# Reading a minibinder's interface with a cyclophilin-like protein

The target, a cyclophilin-like domain-containing protein from Campylobacter: MEIKFSFDGNAFLIVLDDNAAAREFYAMLPLEFEMSDYVGKEKIAHLDKRLSLENMQGYEPQIGDFFYFSPWGNIGIFYEKQPPYTGLIKLGVIKEPKEELIKRLRDKKQNFKAIIEKHSK

The starting minibinder, 68 residues long: GDEEFYKEQDKKFEELLKDFEKKFGNRYSDVLEEAKELFKKFKKEEDKLMLKIFIGGFKDLIKRLANQ

Co-folded model of the target and the binder:
């Protein structure tokens, strides 16, 4: 499962993991989000529907991971390193162009609208 | 029992609220207000699993905010 993350006239591919939360998220697409910065390390948005916790396991976040934080019901992308935290579920990872998306997220100081949609070949 | 469980979660949440306010004052007030609403919601729903996850997640969130 691949999705397209678009903002500011640019588009980026994310590869979703094979887990229940990621499949549920995929089924909701397309969606538009208001993305905001979290502590200079993450871009996050609220997801109105709660995703499955069945695949919640120990998880060490990596830069470029696409995630769901279950207590707050947020999706997001790590653009800096973070330690693990309770309720974190990995949904996927940036495929291409990864370094460009990370740079753009790090440099984006204002809230921004993003569109996420299914990407099929 | 259930009464002891919810009393324990109330105590943990109150301690986290005090810690948050001590560390941040007026900073991150939107996060604090969301936390209060989520705790109230999960209690009303009687969702013990989500309450435990929420308490752990809020504690970890406070640590990350403090370490930026």
């Amino acid at each position: 499962m691949e999705i397209k993350f678009s903002f500011d006239g640019n588009a980026f591919l994310i590869v979703l993991d094979d887990n229940a939360a990621a499949r549920e998220f995929y089924a909701m697409l397309p969606l538009e989000f208001e993305m905001s910065d979290y502590v200079g390390k993450e871009k996050i948005a609220h997801l109105d529907k709660r995703l499955s916790l069945e695949n919640m396991q120990g998880y060490e976040p990596q830069i470029g991971d696409f995630f769901y934080f279950s207590p707050w019901g947020n999706i997001g992308i790590f653009y800096e390193k973070q330690p693990p935290y309770t309720g974190l579920i990995k949904l996927g990872v940036i495929k291409e162009p990864k370094e460009e998306l990370i740079k753009r997220l790090r440099d984006k100081k204002q809230n921004f609208k993003a569109i996420i949609e299914k990407h099929s070949k | 029992g259930d009464e002891e469980f919810y009393k324990e979660q109330d105590k943990k949440f109150e301690e986290l609220l005090k810690d948050f306010e001590k560390k941040f004052g007026n900073r991150y007030s939107d996060v604090l207000e969301e936390a209060k609403e989520l705790f109230k919601k999960f209690k009303k729903e009687e969702d013990k699993l989500m309450l435990k996850i929420f308490i752990g997640g809020f504690k970890d969130l406070i640590k990350r905010l403090a370490n930026q």

The site centres on the target's Pro71 and Trp72, which the binder's second and third helices surround with mostly nonpolar side chains. The binder also reaches target Arg50, Tyr38 and the loop from Pro83 to Thr86.

All structures here are model-generated, and all binding effects are predicted from them rather than measured. Each step makes one or two swaps in the parent sequence, meaning the best design so far.

## Step 1: L38I and G57M

Q: After L38I and G57M, is the binder predicted to attach better?

A: No, it is predicted to attach less well, so the parent sequence stays. Binder Leu38 rests against target Trp72, while binder Gly57 grazes target Phe69 and Thr86. The variant cannot be placed reliably. A long methionine may crowd the space glycine leaves, but this step cannot separate the two swaps.

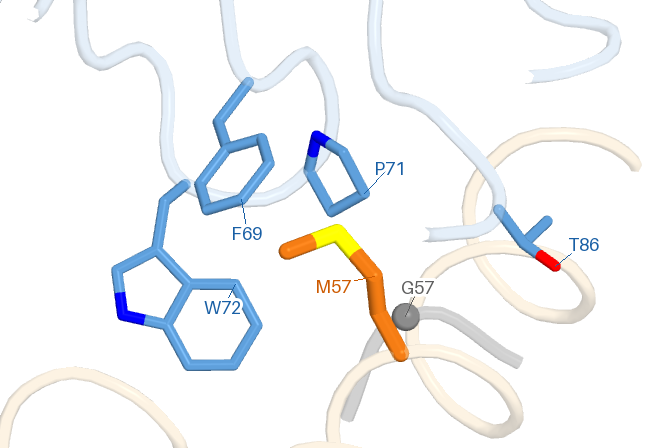
G57M near target Phe69, Pro71, Trp72 and Thr86, with the old side chain gray, the new one orange and target residues blue. Dashes in these pictures mark polar contacts in a single prediction; the text follows the consensus of the predictions, so the two can differ.

## Step 2: V31R and F58L

Q: What do V31R and F58L do to affinity?

A: They lower predicted affinity and are dropped. Binder Val31 has no stable target contact, whereas binder Phe58 lies against target Trp72. No dependable complex emerges. Losing an aromatic neighbour of the tryptophan could hurt, as could adding a long, charged side chain to helix 2.

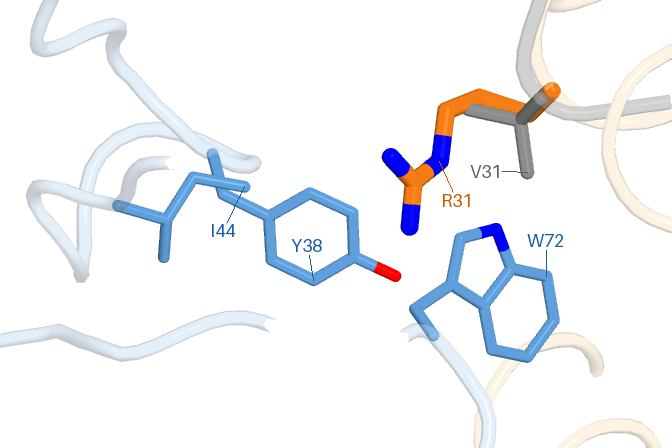
V31R with target Tyr38, Ile44 and Trp72.

## Step 3: G57S

Q: Following G57S, how does the binder compare with the parent sequence?

A: It is predicted to bind comparably, so glycine stays. Where glycine hardly reaches the target, serine packs against target Phe69 and hydrogen-bonds to Trp72. Among other shifts, however, binder Glu34 loses its own hydrogen bond to that tryptophan, so one bond may simply replace another.

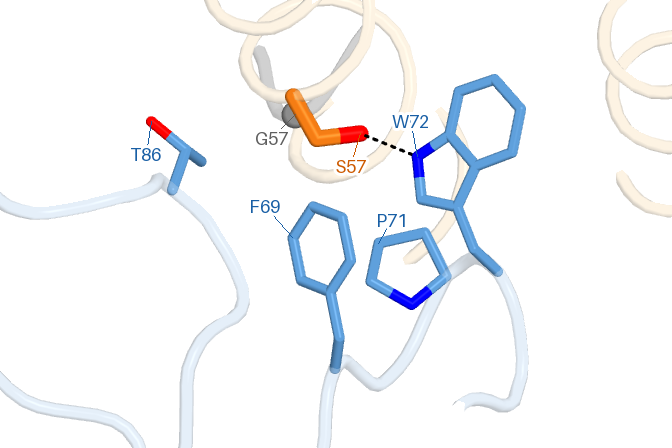
G57S with target Phe69, Pro71, Trp72 and Thr86.

## Step 4: A35P

Q: Does A35P help the binder attach?

A: No, modelled attachment is worse, and alanine stays. Binder Ala35 touches target Trp72 from helix 2, and with proline the binder's placement becomes uncertain. Proline lacks the backbone hydrogen a helix needs, so it probably distorts this contact surface.

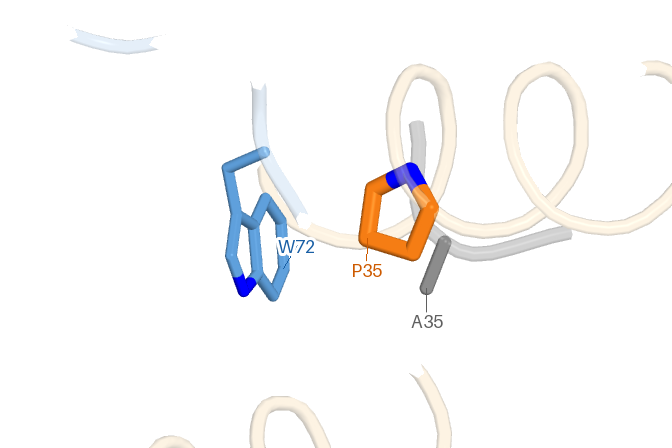
A35P beside target Trp72.

## Step 5: L49Q and L61K

Q: What happens to affinity with L49Q and L61K?

A: Predicted affinity rises greatly, and both swaps enter the parent sequence. Binder position 49 only brushes target Leu53, before and after. Binder Leu61 packs against target Tyr38 and Trp72, and lysine keeps both while adding Phe69. Its long chain and positive tip suit aromatic rings, which makes it the likelier contributor, although neither swap is tested alone.

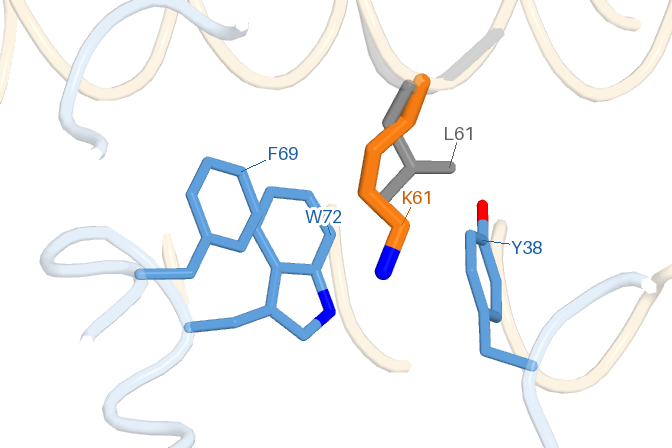
L61K among target Tyr38, Phe69 and Trp72.

## Step 6: E34F

Q: How does E34F compare with the parent sequence?

A: It is predicted to bind far worse and is discarded. Binder Glu34, on helix 2, hydrogen-bonds to target Trp72. Phenylalanine has no side-chain oxygen to accept that bond, which may be why the variant finds no convincing position on the target.

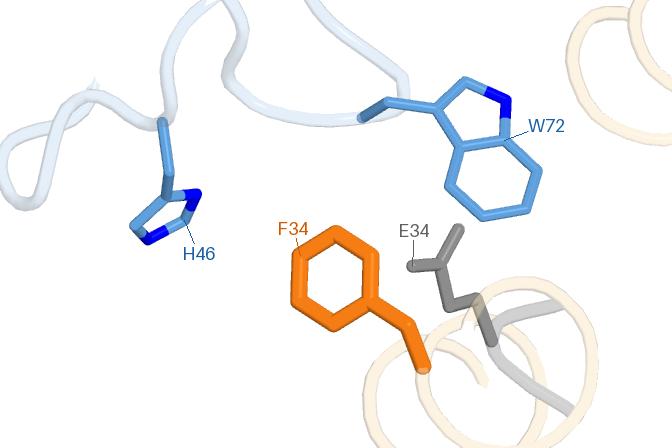
E34F with target His46 and Trp72.

## Step 7: F42Y

Q: With F42Y, does the binder attach better than before?

A: Yes, it is predicted to attach better, and tyrosine is carried forward. The ring on helix 2 still lies against target Arg50, and the residue now hydrogen-bonds to the backbone of target Pro71. The added hydroxyl plausibly explains the gain, though binder Lys61 and Leu65 also make new contacts with target Tyr38.

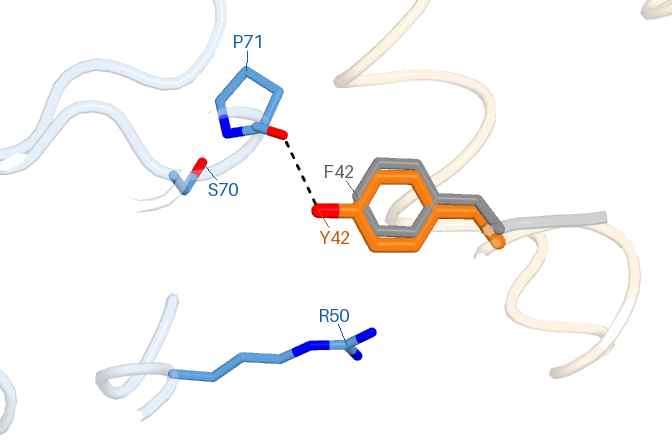
F42Y with target Arg50, Ser70 and Pro71.

## Step 8: Y42L

Q: What does Y42L do to affinity?

A: It sharply lowers computed affinity, so tyrosine stays. Leucine offers neither a flat ring for target Arg50 nor a hydroxyl for the backbone of target Pro71. The variant has no trustworthy bound structure, so blaming those losses is an inference.

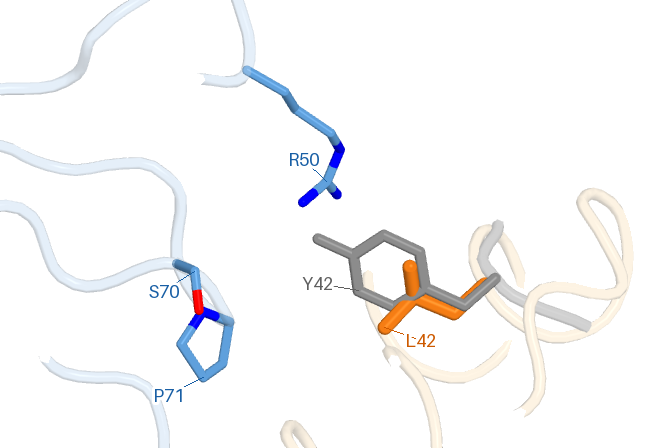
Y42L with target Arg50, Ser70 and Pro71.

## Step 9: F58L and Q68I

Q: Following F58L and Q68I, how does binding compare?

A: It is predicted to be worse, and neither swap is kept. Binder position 58 still meets target Trp72, and the binder's terminal position 68 still meets target Val39. Elsewhere, target Tyr38 loses its backbone hydrogen bond with binder Lys61 and its packing with binder Leu65, suggesting that helix 3 sits differently. F58L has now appeared in two unfavourable pairs, but never alone.

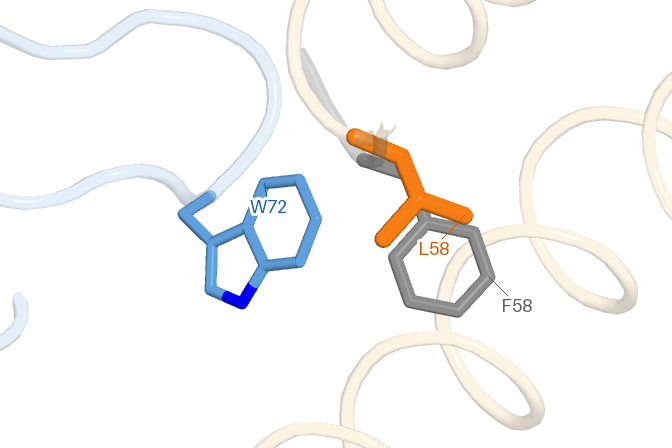
F58L beside target Trp72.

## Step 10: Y42Q and Q49Y

Q: Do Y42Q and Q49Y make the binder attach better?

A: No, it is expected to attach far less well, and both are dropped. Binder Gln42 only skims target Arg50 and Pro71, without tyrosine's packing or hydrogen bond. Binder position 49 trades a faint contact with target Leu53 for one with Met56. Together with Y42L, this points to the missing Tyr42 as the likely cause.

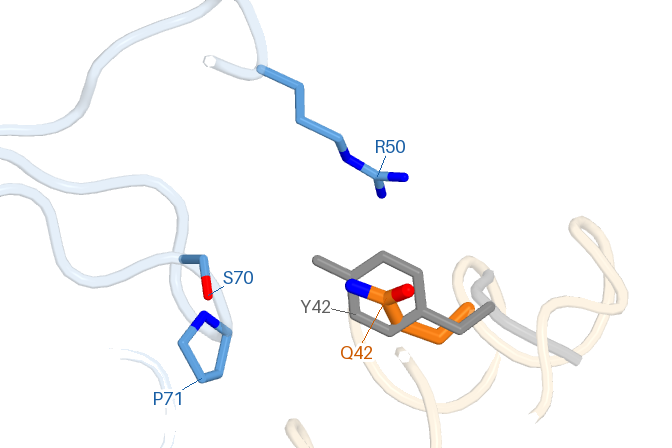
Y42Q with target Arg50, Ser70 and Pro71.

## Step 11: A35I and M50Q

Q: How do A35I and M50Q affect affinity?

A: They lower predicted affinity greatly, and the parent sequence stands. There, binder Ala35 touches target Trp72, and binder Met50 covers target Ser70 and Pro71. The variant's placement is unresolved. Branched isoleucine may crowd the tryptophan, and polar glutamine may suit the proline ring less well than methionine does.

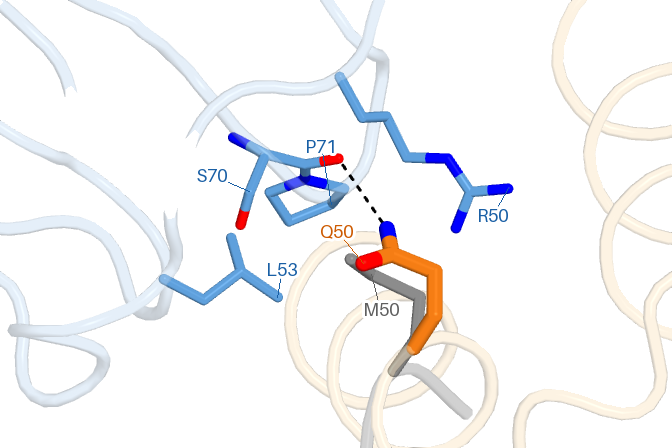
M50Q with target Arg50, Leu53, Ser70 and Pro71.

## Step 12: F54V and K61Y

Q: With F54V and K61Y, how does the binder fare against the parent sequence?

A: Modelled binding is far worse, so neither is retained. Both sit on helix 3, where binder Phe54 presses on target Pro71 and Trp72, and binder Lys61 lies among target Tyr38, Phe69 and Trp72. The new contacts cannot be read reliably. Valine may leave a gap, and tyrosine may be too broad for lysine's place.

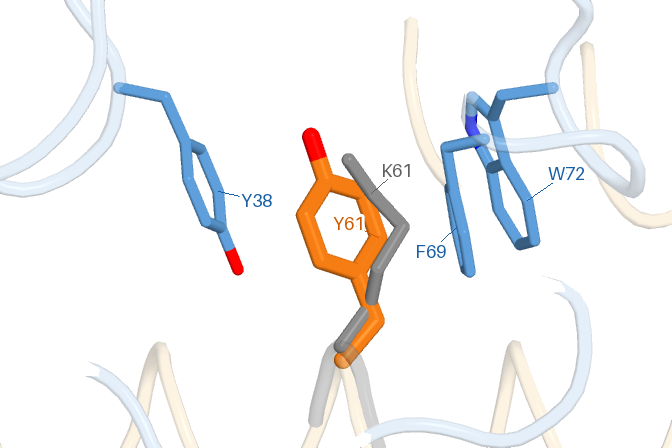
K61Y with target Tyr38, Phe69 and Trp72.

## Step 13: K23L and L38I

Q: After K23L and L38I, is attachment better?

A: Yes, predicted attachment improves, and both join the parent sequence. Binder position 23, on helix 1, makes no lasting target contact either way. Binder Ile38 keeps leucine's contact with target Trp72, and binder Glu34 now packs there too, while binder Arg64 loses contact with target Tyr38. A better fit around the tryptophan or a steadier fold could be responsible. Since Ile38 is acceptable here, G57M becomes the stronger suspect in step 1.

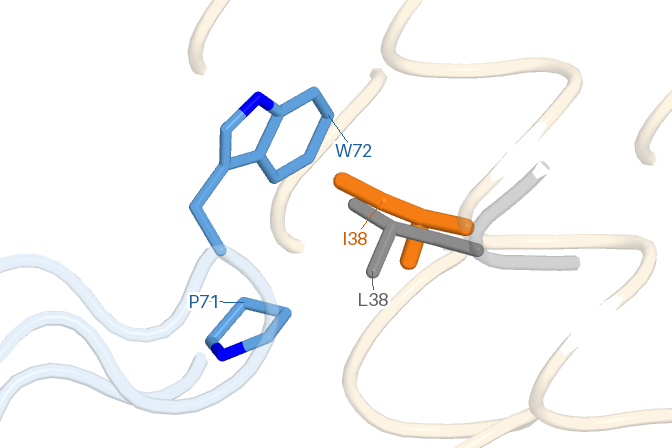
L38I with target Pro71 and Trp72.

## Step 14: F58W and D60E

Q: What do F58W and D60E do to affinity?

A: They lower computed affinity steeply and are set aside. Binder Phe58 adjoins target Trp72, while binder Asp60 packs against target Tyr85 and hydrogen-bonds to the backbone and side chain of Thr86. Both swaps enlarge a side chain while keeping its character, yet no credible complex results. Either may overshoot a close fit.

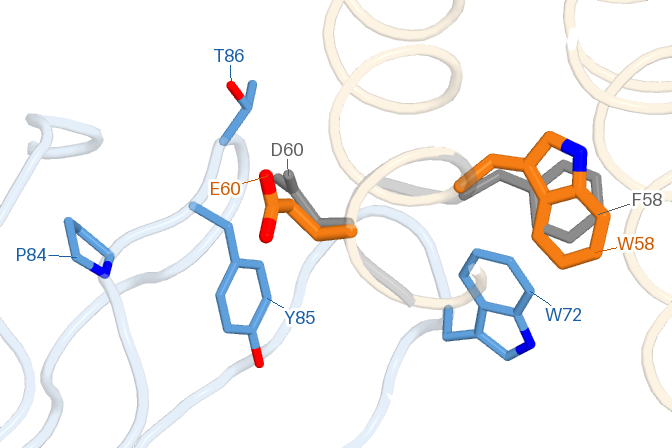
D60E and F58W with target Trp72, Pro84, Tyr85 and Thr86.

## Step 15: R27K

Q: Following R27K, how does the binder compare?

A: It is expected to bind about as before, and arginine stays. This binder loop position has no consistent target contact with either residue, and its positive charge is preserved.

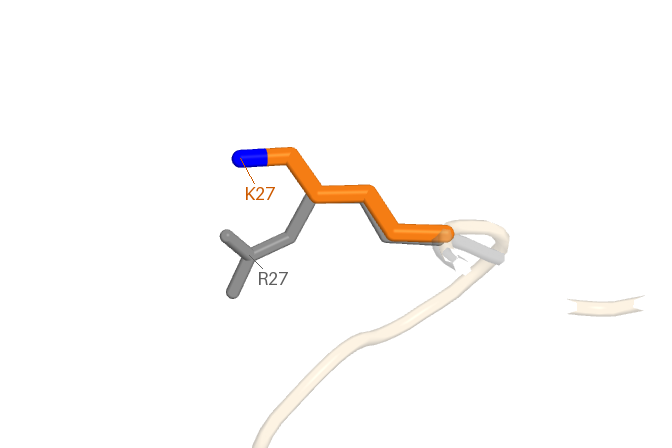
R27K, with no target residue close enough to draw.

## Step 16: N26G and R64K

Q: Does the binder attach better with N26G and R64K?

A: Yes, it is predicted to, and both are kept. Binder Lys64 preserves arginine's packing against target Pro83 and Tyr85 and its hydrogen bonds to the backbone of Pro83 and Pro84, while exchanging target Val39 for Gln82. Binder position 26 has no stable target contact, though glycine might ease its loop's turn. The contacts do not settle which swap helps.

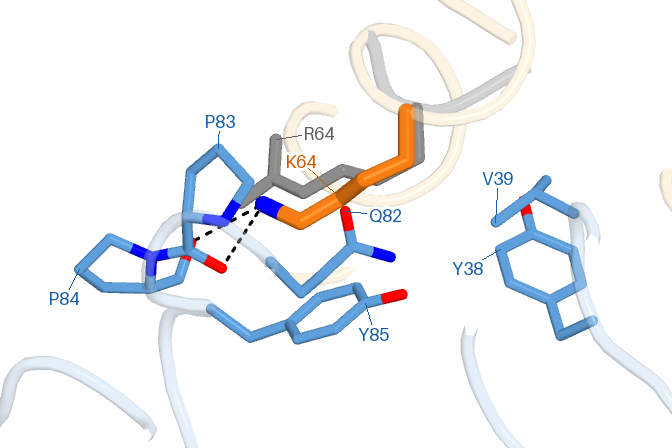
R64K with target Tyr38, Val39, Gln82, Pro83, Pro84 and Tyr85.

## Step 17: K64P and L65F

Q: What becomes of affinity with K64P and L65F?

A: Predicted affinity falls greatly, and the parent sequence stays. Binder Pro64 touches only target Pro83, losing lysine's hydrogen bonds and probably disturbing helix 3. Binder position 65 moves from target Tyr38 to target Val39 and Lys41. New contacts appear elsewhere, but target Arg50 loses its packing with binder Tyr42 and its salt bridge with binder Glu45, suggesting that the whole binder shifts.

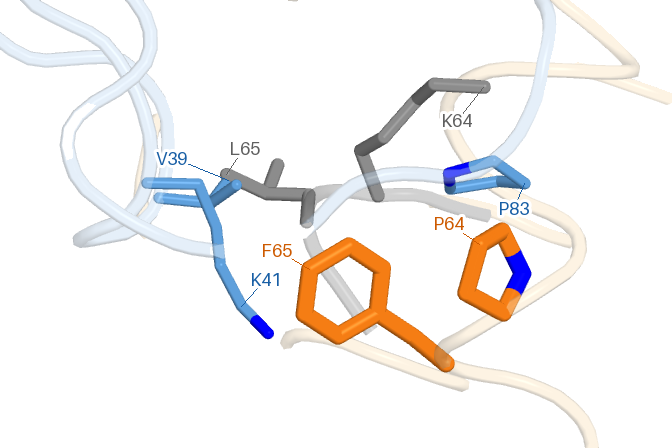
K64P and L65F with target Val39, Lys41 and Pro83, the old binder laid onto the new pose.

## The resulting design

The best design comes from step 16. It carries K23L, N26G, L38I, F42Y, L49Q, L61K and R64K, has a confidently modelled interface, and is predicted to bind far better than the start.

Its sequence: GDEEFYKEQDKKFEELLKDFEKLFGGRYSDVLEEAKEIFKKYKKEEDKQMLKIFIGGFKDKIKKLANQ

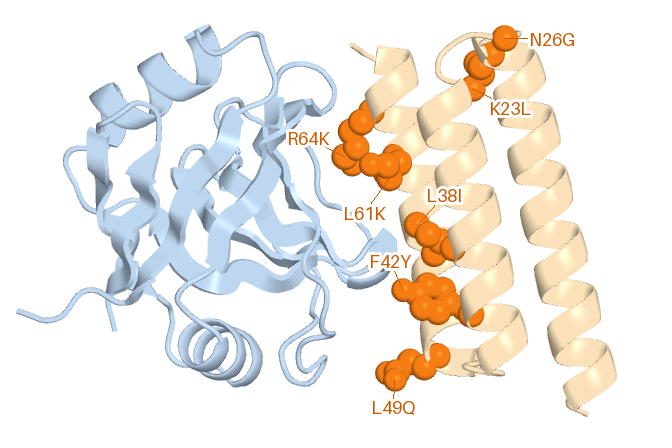
The whole final complex, with the target pale blue, the binder pale orange and side chains that differ from the start as orange spheres.

## What this target wants

The predictions favor a close-fitting collar around target Pro71 and Trp72. The binder builds it from small Ala35, nonpolar Ile38, Met50 and Ile53, aromatic Phe54 and Phe58, and a hydrogen-bond acceptor at Glu34.

The clearest single preference is tyrosine at binder position 42, with its ring against target Arg50 and a hydrogen bond to the Pro71 backbone. Nearby, the binder's acidic Glu45 and Asp47 pair with that arginine. Along helix 3, the favored designs place binder Lys61 among the target's aromatic rings and use binder Asp60 and Lys64 to hydrogen-bond to the target's Pro83 to Thr86 loop, though the evidence for these comes from paired swaps.

The predictions argue against proline in the contacting helices, phenylalanine in place of binder Glu34, and removing the ring at binder position 42. Less certainly, they discourage bulky residues at binder positions 35 and 57, and resizing the side chains at 54, 58 and 60.